User: The target is the YjbR protein from Caulobacter: MTREHIMTPDAFSSLATRLSPAVKSHRVLDTVQFRLGGRAFATLGWPEAGRAVVKLSLKDQAAALALSDAVSVDASRPRNSGLTLIRLERIDDDAMAYILTAAFSEAYAKAARSQPARGRAATLGVG
The starting nanobody, numbered sequentially like the target, is: DVQLVESGGGLVHPGGSLRLSCAASGRTLSLAIMGWFRQAPGKDREFVAAIWLRIGNTYYADSVQGRFTISRDNDKNSVYLQMNSLKPEDTAVYYCAARRTFSETFSSQDFYYWGRGTQVTVSS

Predicted starting complex, target first:
Amino acid sequence: MTREHIMTPDAFSSLATRLSPAVKSHRVLDTVQFRLGGRAFATLGWPEAGRAVVKLSLKDQAAALALSDAVSVDASRPRNSGLTLIRLERIDDDAMAYILTAAFSEAYAKAARSQPARGRAATLGVG
Amino acid sequence: DVQLVESGGGLVHPGGSLRLSCAASGRTLSLAIMGWFRQAPGKDREFVAAIWLRIGNTYYADSVQGRFTISRDNDKNSVYLQMNSLKPEDTAVYYCAARRTFSETFSSQDFYYWGRGTQVTVSS
């Protein structure tokens, strides 16, 4: 029943960049980083072609692991890093969209925690 | 895919209050924004309020700023609109809407999921 299209690098990039106009892509060697405010929340092509890594809160990482067998913990990094590996050939569009939404949300939350309350005044320039 | 169901509309006197609810079901985990639009008879649908679900940022149309408050309960996949100090010009059908892209601009054309609407009537 899971007649899913294989997640392609182009589809991944489209999902990541369509999360917000504030998402910037940046090529680093053979990978593409997707950044919010200079903070990479997802990297396509890491650790190798056909894979990606995303940064998730630990709560969202647990949810992502339960959602798809394409998802694994990056055991080569600190345990509470939230770094989460994805096999593109094993993940469907809906699961990838969820995971990228969660990764963006974590990056946004970290950026907000790094700014004092006066930093939120910039959002008043809505538009 | 995603279904949105509004409730809480009704008839209220000027100066009164109402609380609208919108429950989302289906593939809700990647929703980025839920919000409210309204349409009065003979007018275009207009933005009222929105909230970034996982993040919490809130946005309001100028006409409702300070009178309406949007809030969320992510465990119930629901958003709420507390409407205080209601005026006759708030009379409209209120629609819940959702999208999967975060944005600070809120055009009805950018929202992909819509409820059927709930009537709010403010009258003496």
């Amino acid at each position: 029943m899971t007649r899913e299209h294989i997640m392609t690098p182009d589809a991944f990039s489209s999902l990541a960049t369509r999360l917000s106009p504030a998402v910037k892509s940046h090529r680093v060697l053979d990978t593409v980083q997707f950044r919010l405010g200079g903070r990479a929340f997802a990297t396509l092509g890491w650790p190798e072609a056909g894979r990606a890594v995303v940064k998730l809160s630990l709560k969202d990482q647990a949810a992502a692991l339960a959602l798809s067998d394409a998802v694994s913990v990056d055991a080569s990094r600190p345990r509470n890093s939230g770094l989460t590996l994805i096999r593109l050939e094993r993940i469907d569009d809906d699961a990838m969209a969820y995971i990228l939404t969660a990764a963006f949300s974590e990056a946004y939350a970290k950026a907000a925690r790094s700014q004092p309350a006066r930093g939120r005044a910039a959002t008043l320039g809505v538009g | 895919d995603v279904q949105l169901v509004e409730s809480g509309g009704g008839l209220v006197h000027p100066g009164g209050s109402l609380r609208l609810s919108c429950a989302a079901s289906g593939r809700t985990l990647s929703l980025a924004i839920m919000g409210w639009f309204r349409q009065a008879p003979g007018k275009d649908r207009e933005f009222v309020a929105a909230i970034w679900l996982r993040i919490g940022n809130t946005y309001y149309a100028d006409s409702v700023q300070g009178r309406f408050t949007i809030s969320r309960d992510n465990d119930k996949n629901s958003v709420y609109l507390q409407m205080n100090s209601l005026k006759p010009e708030d009379t409209a059908v209120y629609y819940c809407a959702a999208r999967r892209t975060f944005s600070e601009t809120f055009s009805s054309q950018d929202f992909y999921y819509w409820g059927r609407g709930t009537q709010v009537t403010v009258s003496s």
All structures and binding outcomes here are computed predictions, and none comes from an assay.

The first trial is N57Y. What is its impact on binding strength?

Reply: Predicted binding strength decreases. The binder's N57, in CDR2, donates or accepts a hydrogen bond with target Y108. With tyrosine there, the complex cannot be modelled reliably, so the bulkier ring may not fit this arrangement of the loop. The starting design remains the incumbent, the best so far.

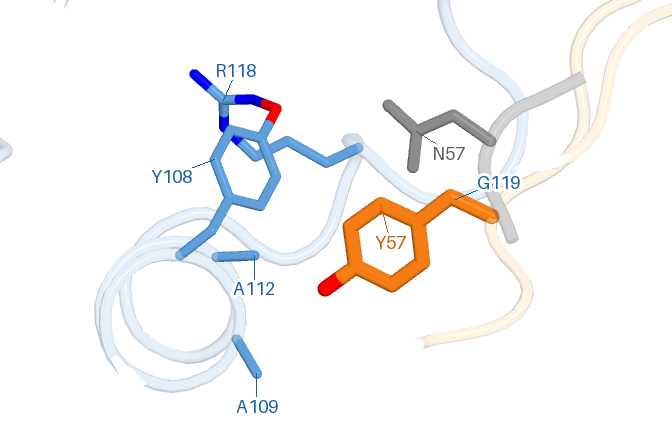
N57Y is shown near target Y108, A109 and A112, with the old side chain gray, the new one orange and target residues blue. Here and below, any dashes link polar atoms that lie close in one sampled model; a bond that most other predictions lack is treated as absent in the text.

User: Does binding rise after F102Y?

Reply: No, it is predicted to fall. The binder's F102, in CDR3, makes a backbone-to-backbone hydrogen bond with target L19 and rests against target T101 and F104. Tyrosine adds only a hydroxyl, yet its placement is uncertain. This largely nonpolar patch may have no room or partner for that group.

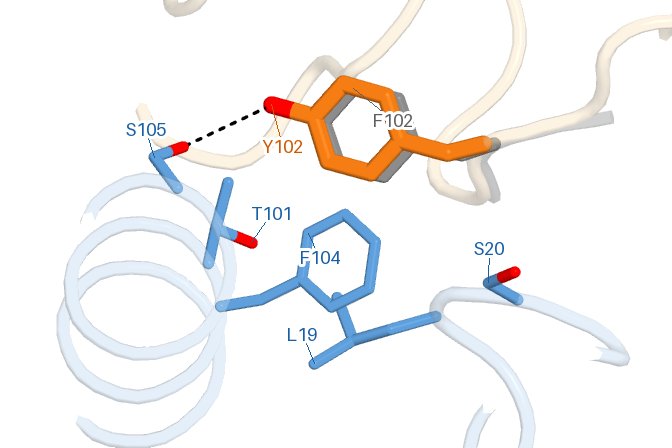
F102Y is shown with target L19, T101 and F104.

User: Would you expect R27K+R54N to help the binder engage the target?

Reply: No, it should hinder engagement severely. The binder's R27, in CDR1, forms a salt bridge with target D94. Its R54, in CDR2, forms another with target D60 and lies against target T101 and A102. Both replacements are smaller and may lose reach, but there is no trustworthy model, and neither can be blamed alone.

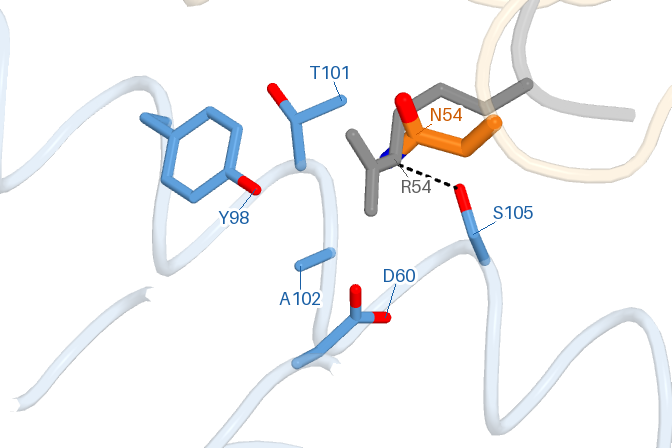
R54N is shown with target D60, T101 and A102.

User: How does R54E+Y59F affect binding strength?

Reply: Predicted strength drops sharply, and the binding mode is unresolved. Glutamate would put a negative charge where arginine pairs with target D60, making repulsion plausible. The binder's Y59, in CDR2, has no stable contact to lose, though its mutation is not tested separately.

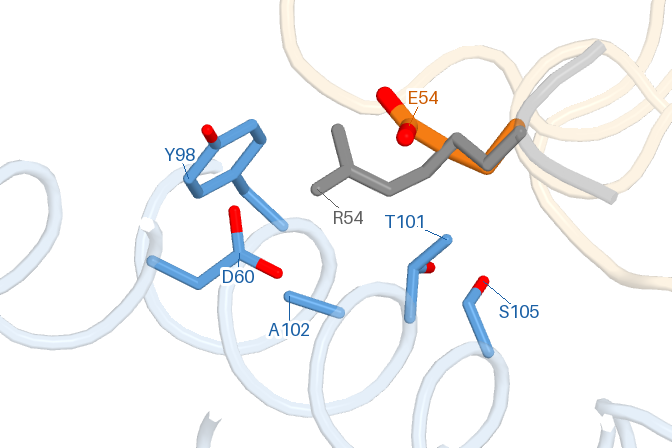
R54E is shown with target D60, Y98 and T101.

User: Is binding any higher after L29I+F102Y?

Reply: No, it is predicted to be far lower, with no dependable placement. The binder's L29, in CDR1, leans on target Y98. Since F102Y alone costs less, isoleucine probably adds to the damage, perhaps because branching next to the backbone changes the fit against that ring.

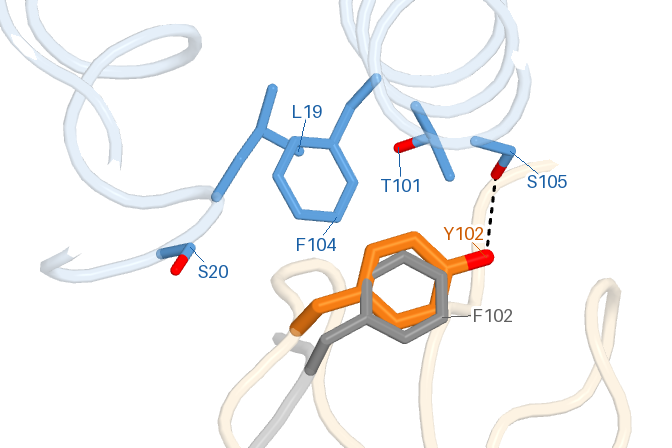
F102Y is shown beside target L19, F104 and S105.

User: Should F102L help engagement?

Reply: No, it should be a major hindrance. Leucine keeps the position hydrophobic, but the modelled binder no longer settles convincingly on the target. The patch around target T101 and F104 seems to need the size and flat face of phenylalanine.

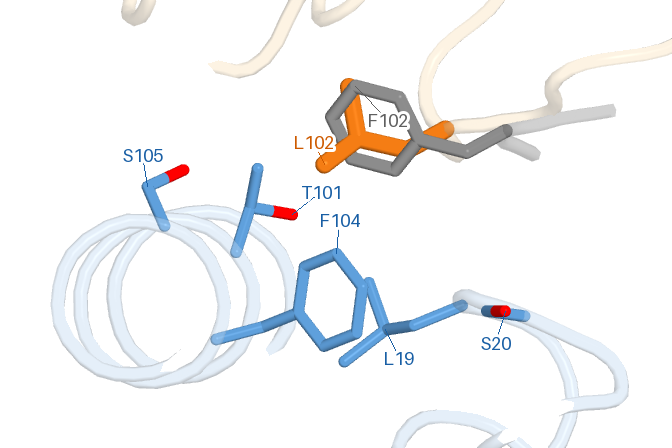
F102L is shown with target L19, T101 and F104.

User: What does F102Y+E104R do to binding strength?

Reply: Computed strength decreases greatly, and the structure is uncertain. The binder's E104, in CDR3, only grazes target T123. The loss exceeds that of F102Y alone, so reversing the charge appears to cost something too, although that faint contact does not explain why. The starting design is still the incumbent.

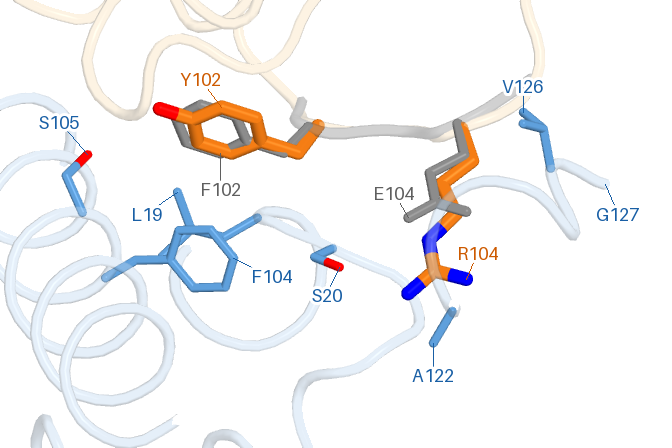
F102Y+E104R, laid onto the incumbent's pose, is shown with target L19, F104, A122 and V126.

User: Does binding go up with W52F+R54F?

Reply: Yes, it is predicted to rise, and this becomes the incumbent. In CDR2, F52 keeps tryptophan's contact with target Y108. F54 gives up the salt bridge to target D60 but spreads over target Y98, T101, A102 and S105, a helical surface that plausibly suits a ring.

The binder shifts, bringing its I55 against target A109 and its R72 near the like-charged target K59, while its T101 loses a hydrogen bond to the backbone of target R18. The gain belongs to the two mutations jointly.

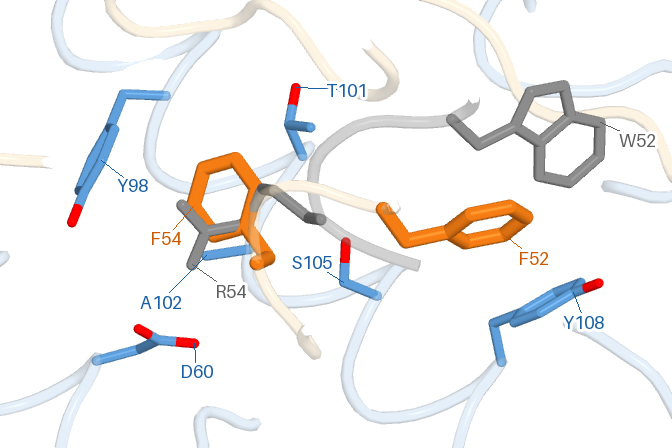
W52F+R54F is shown with target D60, Y98, T101, A102, S105 and Y108.

User: Would L29E+T105D help the new incumbent engage?

Reply: No, it should hinder engagement badly, and no reliable complex emerges. Glutamate replaces the leucine touching target Y98 and could bring a negative charge near target D94. The binder's T105, in CDR3, has no lasting contact, but its share of the loss is unknown.

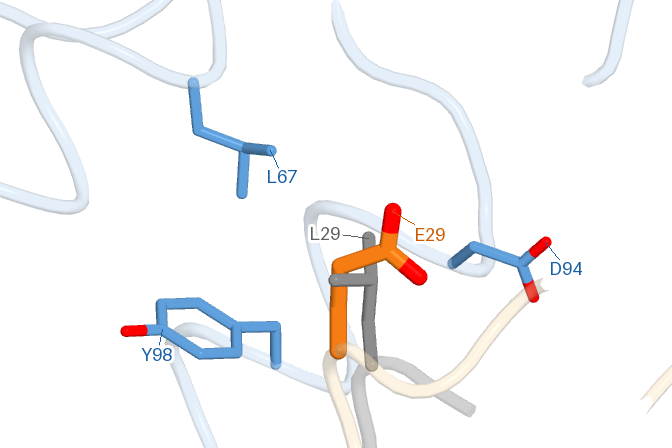
L29E is shown with target L67, D94 and Y98.

User: What is the effect of F54R+E104D on binding strength?

Reply: Predicted strength decreases steeply. R54 recovers the salt bridge with target D60 and still meets target T101, A102 and S105, but loses Y98. The binder's residue 104 stays marginal, brushing target Y108, and the pose moves. The salt bridge may be a poor trade for the ring, though E104D could contribute.

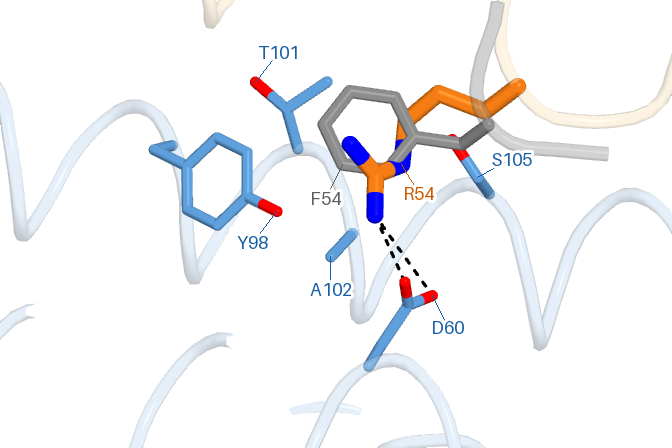
F54R is shown with target D60, Y98 and S105.

User: Does I55L raise binding?

Reply: No, the prediction is a large fall. The binder's I55, in CDR2, nestles against target S105, Y108 and A109. Leucine keeps S105 and A109 but loses Y108 as the binder shifts. The two side chains are isomers, so shape probably matters here more than hydrophobicity alone.

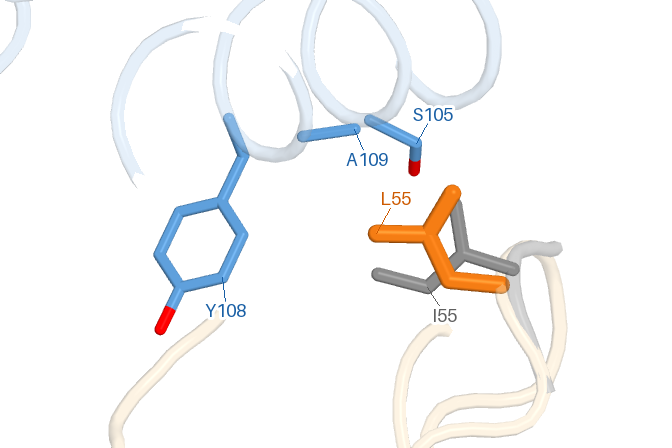
I55L is shown with target S105, Y108 and A109.

User: Do you expect F54Y+F102I to aid engagement?

Reply: No, it should impair engagement greatly. F54Y adds a hydroxyl over target Y98 and A102, while F102I removes the ring that now meets target L19, T101, F104 and S105. The resulting model is unreliable. The earlier F102L trial makes isoleucine a suspect, without clearing tyrosine.

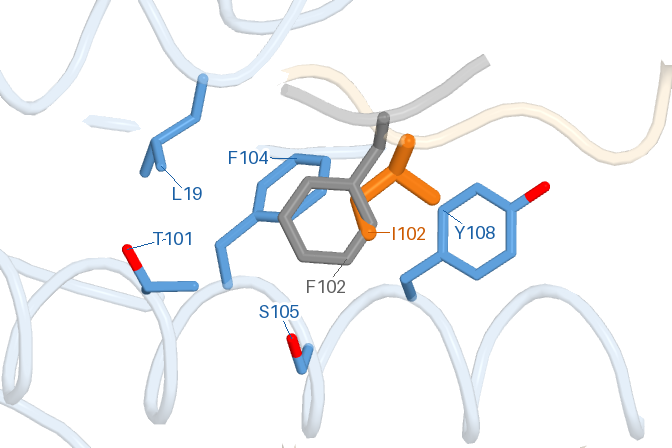
F102I is shown with target L19, T101, F104 and S105.

User: How does Y59T change binding strength?

Reply: Predicted strength is essentially unaffected, so the incumbent stays. The binder's Y59 skims target Y108, R120 and A121, and threonine just as lightly skims target A122, T123 and L124. The pose shifts, and the binder's F106 reaches target G125. Position 59 seems peripheral, with little resting on its ring.

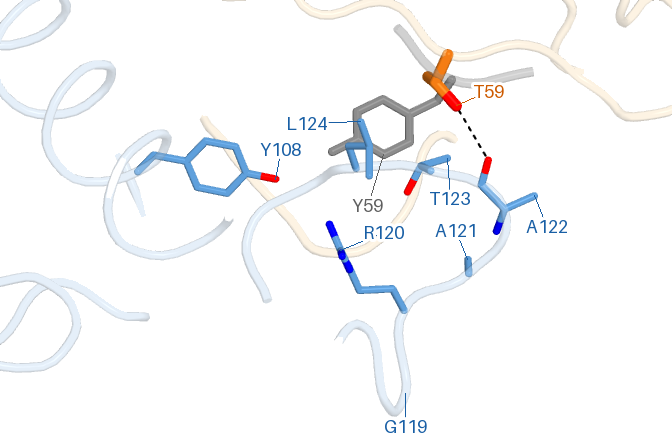
Y59T is shown with target Y108 and the loop from G119 to L124.

User: Does binding rise if N57Y is made on the current incumbent?

Reply: Yes, it is predicted to rise, and the mutation is carried forward. In this background the binder's N57 has no steady contact. Tyrosine reaches target Y108 and A109 on the helix and R120 and A122 in the following loop. The binder shifts, and its R72 is no longer close to target K59.

The same mutation hurts the starting design. W52F+R54F has probably repositioned CDR2 so that the ring fits, with no hydrogen bond left to sacrifice.

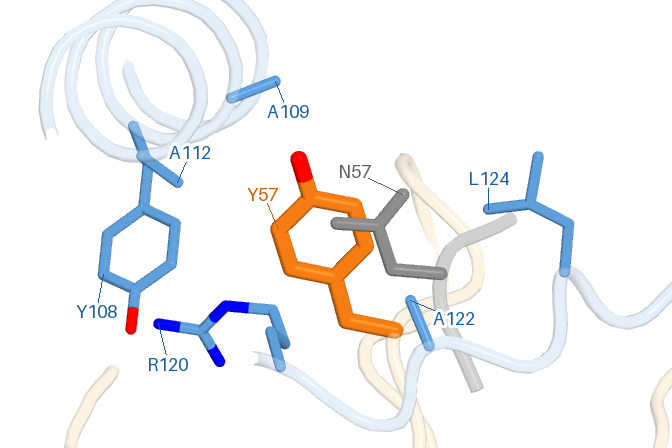
N57Y is shown with target Y108, A109, R120 and A122.

User: Would F102L help engagement in this new background?

Reply: No, it should hinder it greatly. Leucine keeps the backbone hydrogen bond to target L19 and the contact with target F104, but its side chain leaves target L19 and T101 for S105 and Y108. In the shifted pose the binder's E104 also meets target Y108. These contacts apparently cannot replace the fit of the ring.

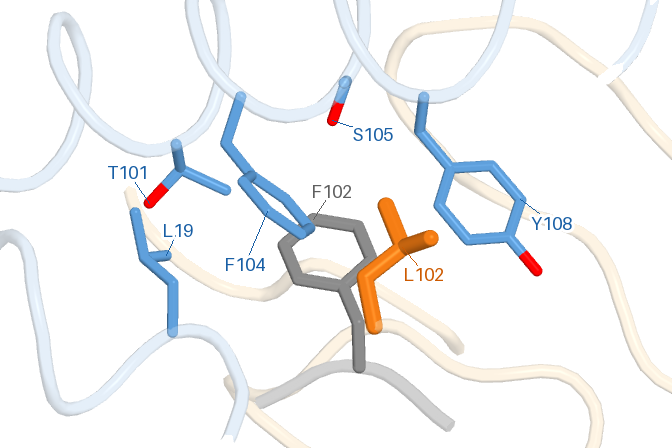
F102L is shown with target L19, T101, F104, S105 and Y108.

User: What impact does R100K+T101S have on binding strength?

Reply: Predicted strength decreases. In the binder's CDR3, R100 and T101 make only glancing contact with target L19, and T101 with target R18. Lysine stays marginal, serine sits closer against L19, and a shift brings the binder's Y59 onto target L124. These contacts do not account for the loss.

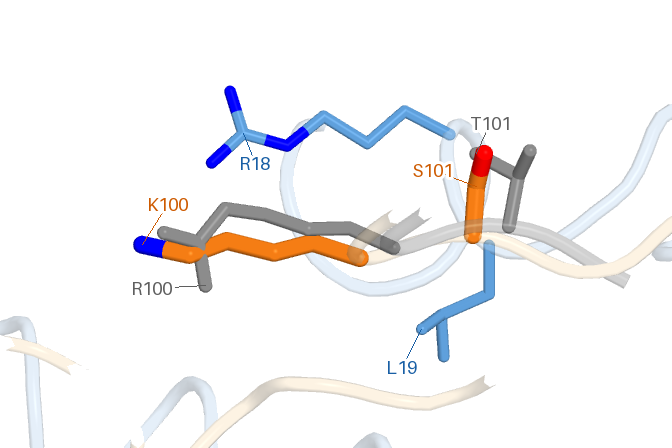
R100K+T101S is shown with target R18 and L19.

User: Does binding increase after R100M+F102E?

Reply: No, it is predicted to plunge, and the binder cannot be placed with any certainty. R100M alters only a light touch on target L19. F102E would push a charge among target L19, T101 and F104, where shedding water should be costly. That is the likelier cause, though the trial does not separate them.

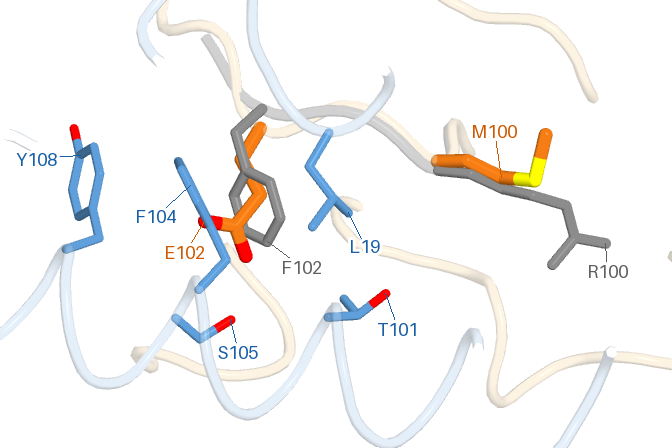
R100M+F102E, laid onto the incumbent's pose, is shown with target L19, T101 and F104.

User: Would you expect F54R+Y57I to help?

Reply: No, it should weaken engagement greatly. R54 forms the salt bridge with target D60 and retains all of phenylalanine's neighbours, including target Y98. I57 keeps only target Y108, losing A109, R120 and A122. The lost reach at 57 offers an explanation, but arginine may also fit less well than the ring.

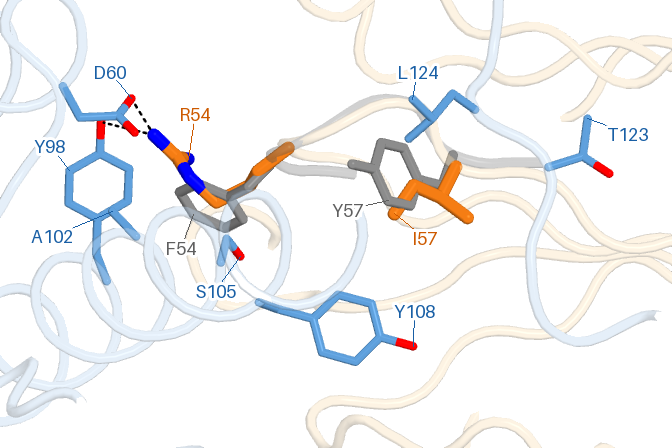
F54R+Y57I is shown with target D60, Y98, S105 and Y108.

User: Which design is best overall?

Reply: The incumbent carrying W52F+R54F+N57Y is predicted to bind far better than the start, and its interface is modelled with confidence.

Its sequence is: DVQLVESGGGLVHPGGSLRLSCAASGRTLSLAIMGWFRQAPGKDREFVAAIFLFIGYTYYADSVQGRFTISRDNDKNSVYLQMNSLKPEDTAVYYCAARRTFSETFSSQDFYYWGRGTQVTVSS

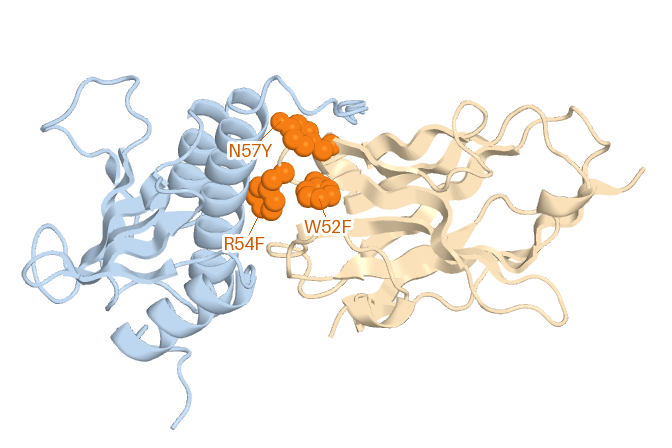
The final complex is shown with the target pale blue, the binder pale orange and the side chains that differ from the start as orange spheres.

User: What does this target want from a binder?

Reply: The predictions favor closely fitted aromatic and hydrophobic side chains along the target helix from Y98 to A109. In CDR2, that means F54 across target Y98, T101, A102 and S105, F52 against target Y108, and isoleucine specifically at 55. With F52 and F54 in place, they favor Y57, which spans the helix and the following loop.

In CDR3 they favor phenylalanine at 102, bonded through its backbone to target L19 and seated against target L19, T101 and F104. Every variant replacing it fares worse. In CDR1, R27 pairs with target D94, L29 meets target Y98 and S30 meets target A97. The final model also has hydrogen bonds from the binder's T58 to the backbone of target A121 and T123, and from its E104 to target Y108. Binder position 59 appears more forgiving.

The predictions argue against placing charges on the nonpolar patches, giving up rings to regain the salt bridge with target D60, and assuming that a conservative swap such as I55L or F102Y is harmless.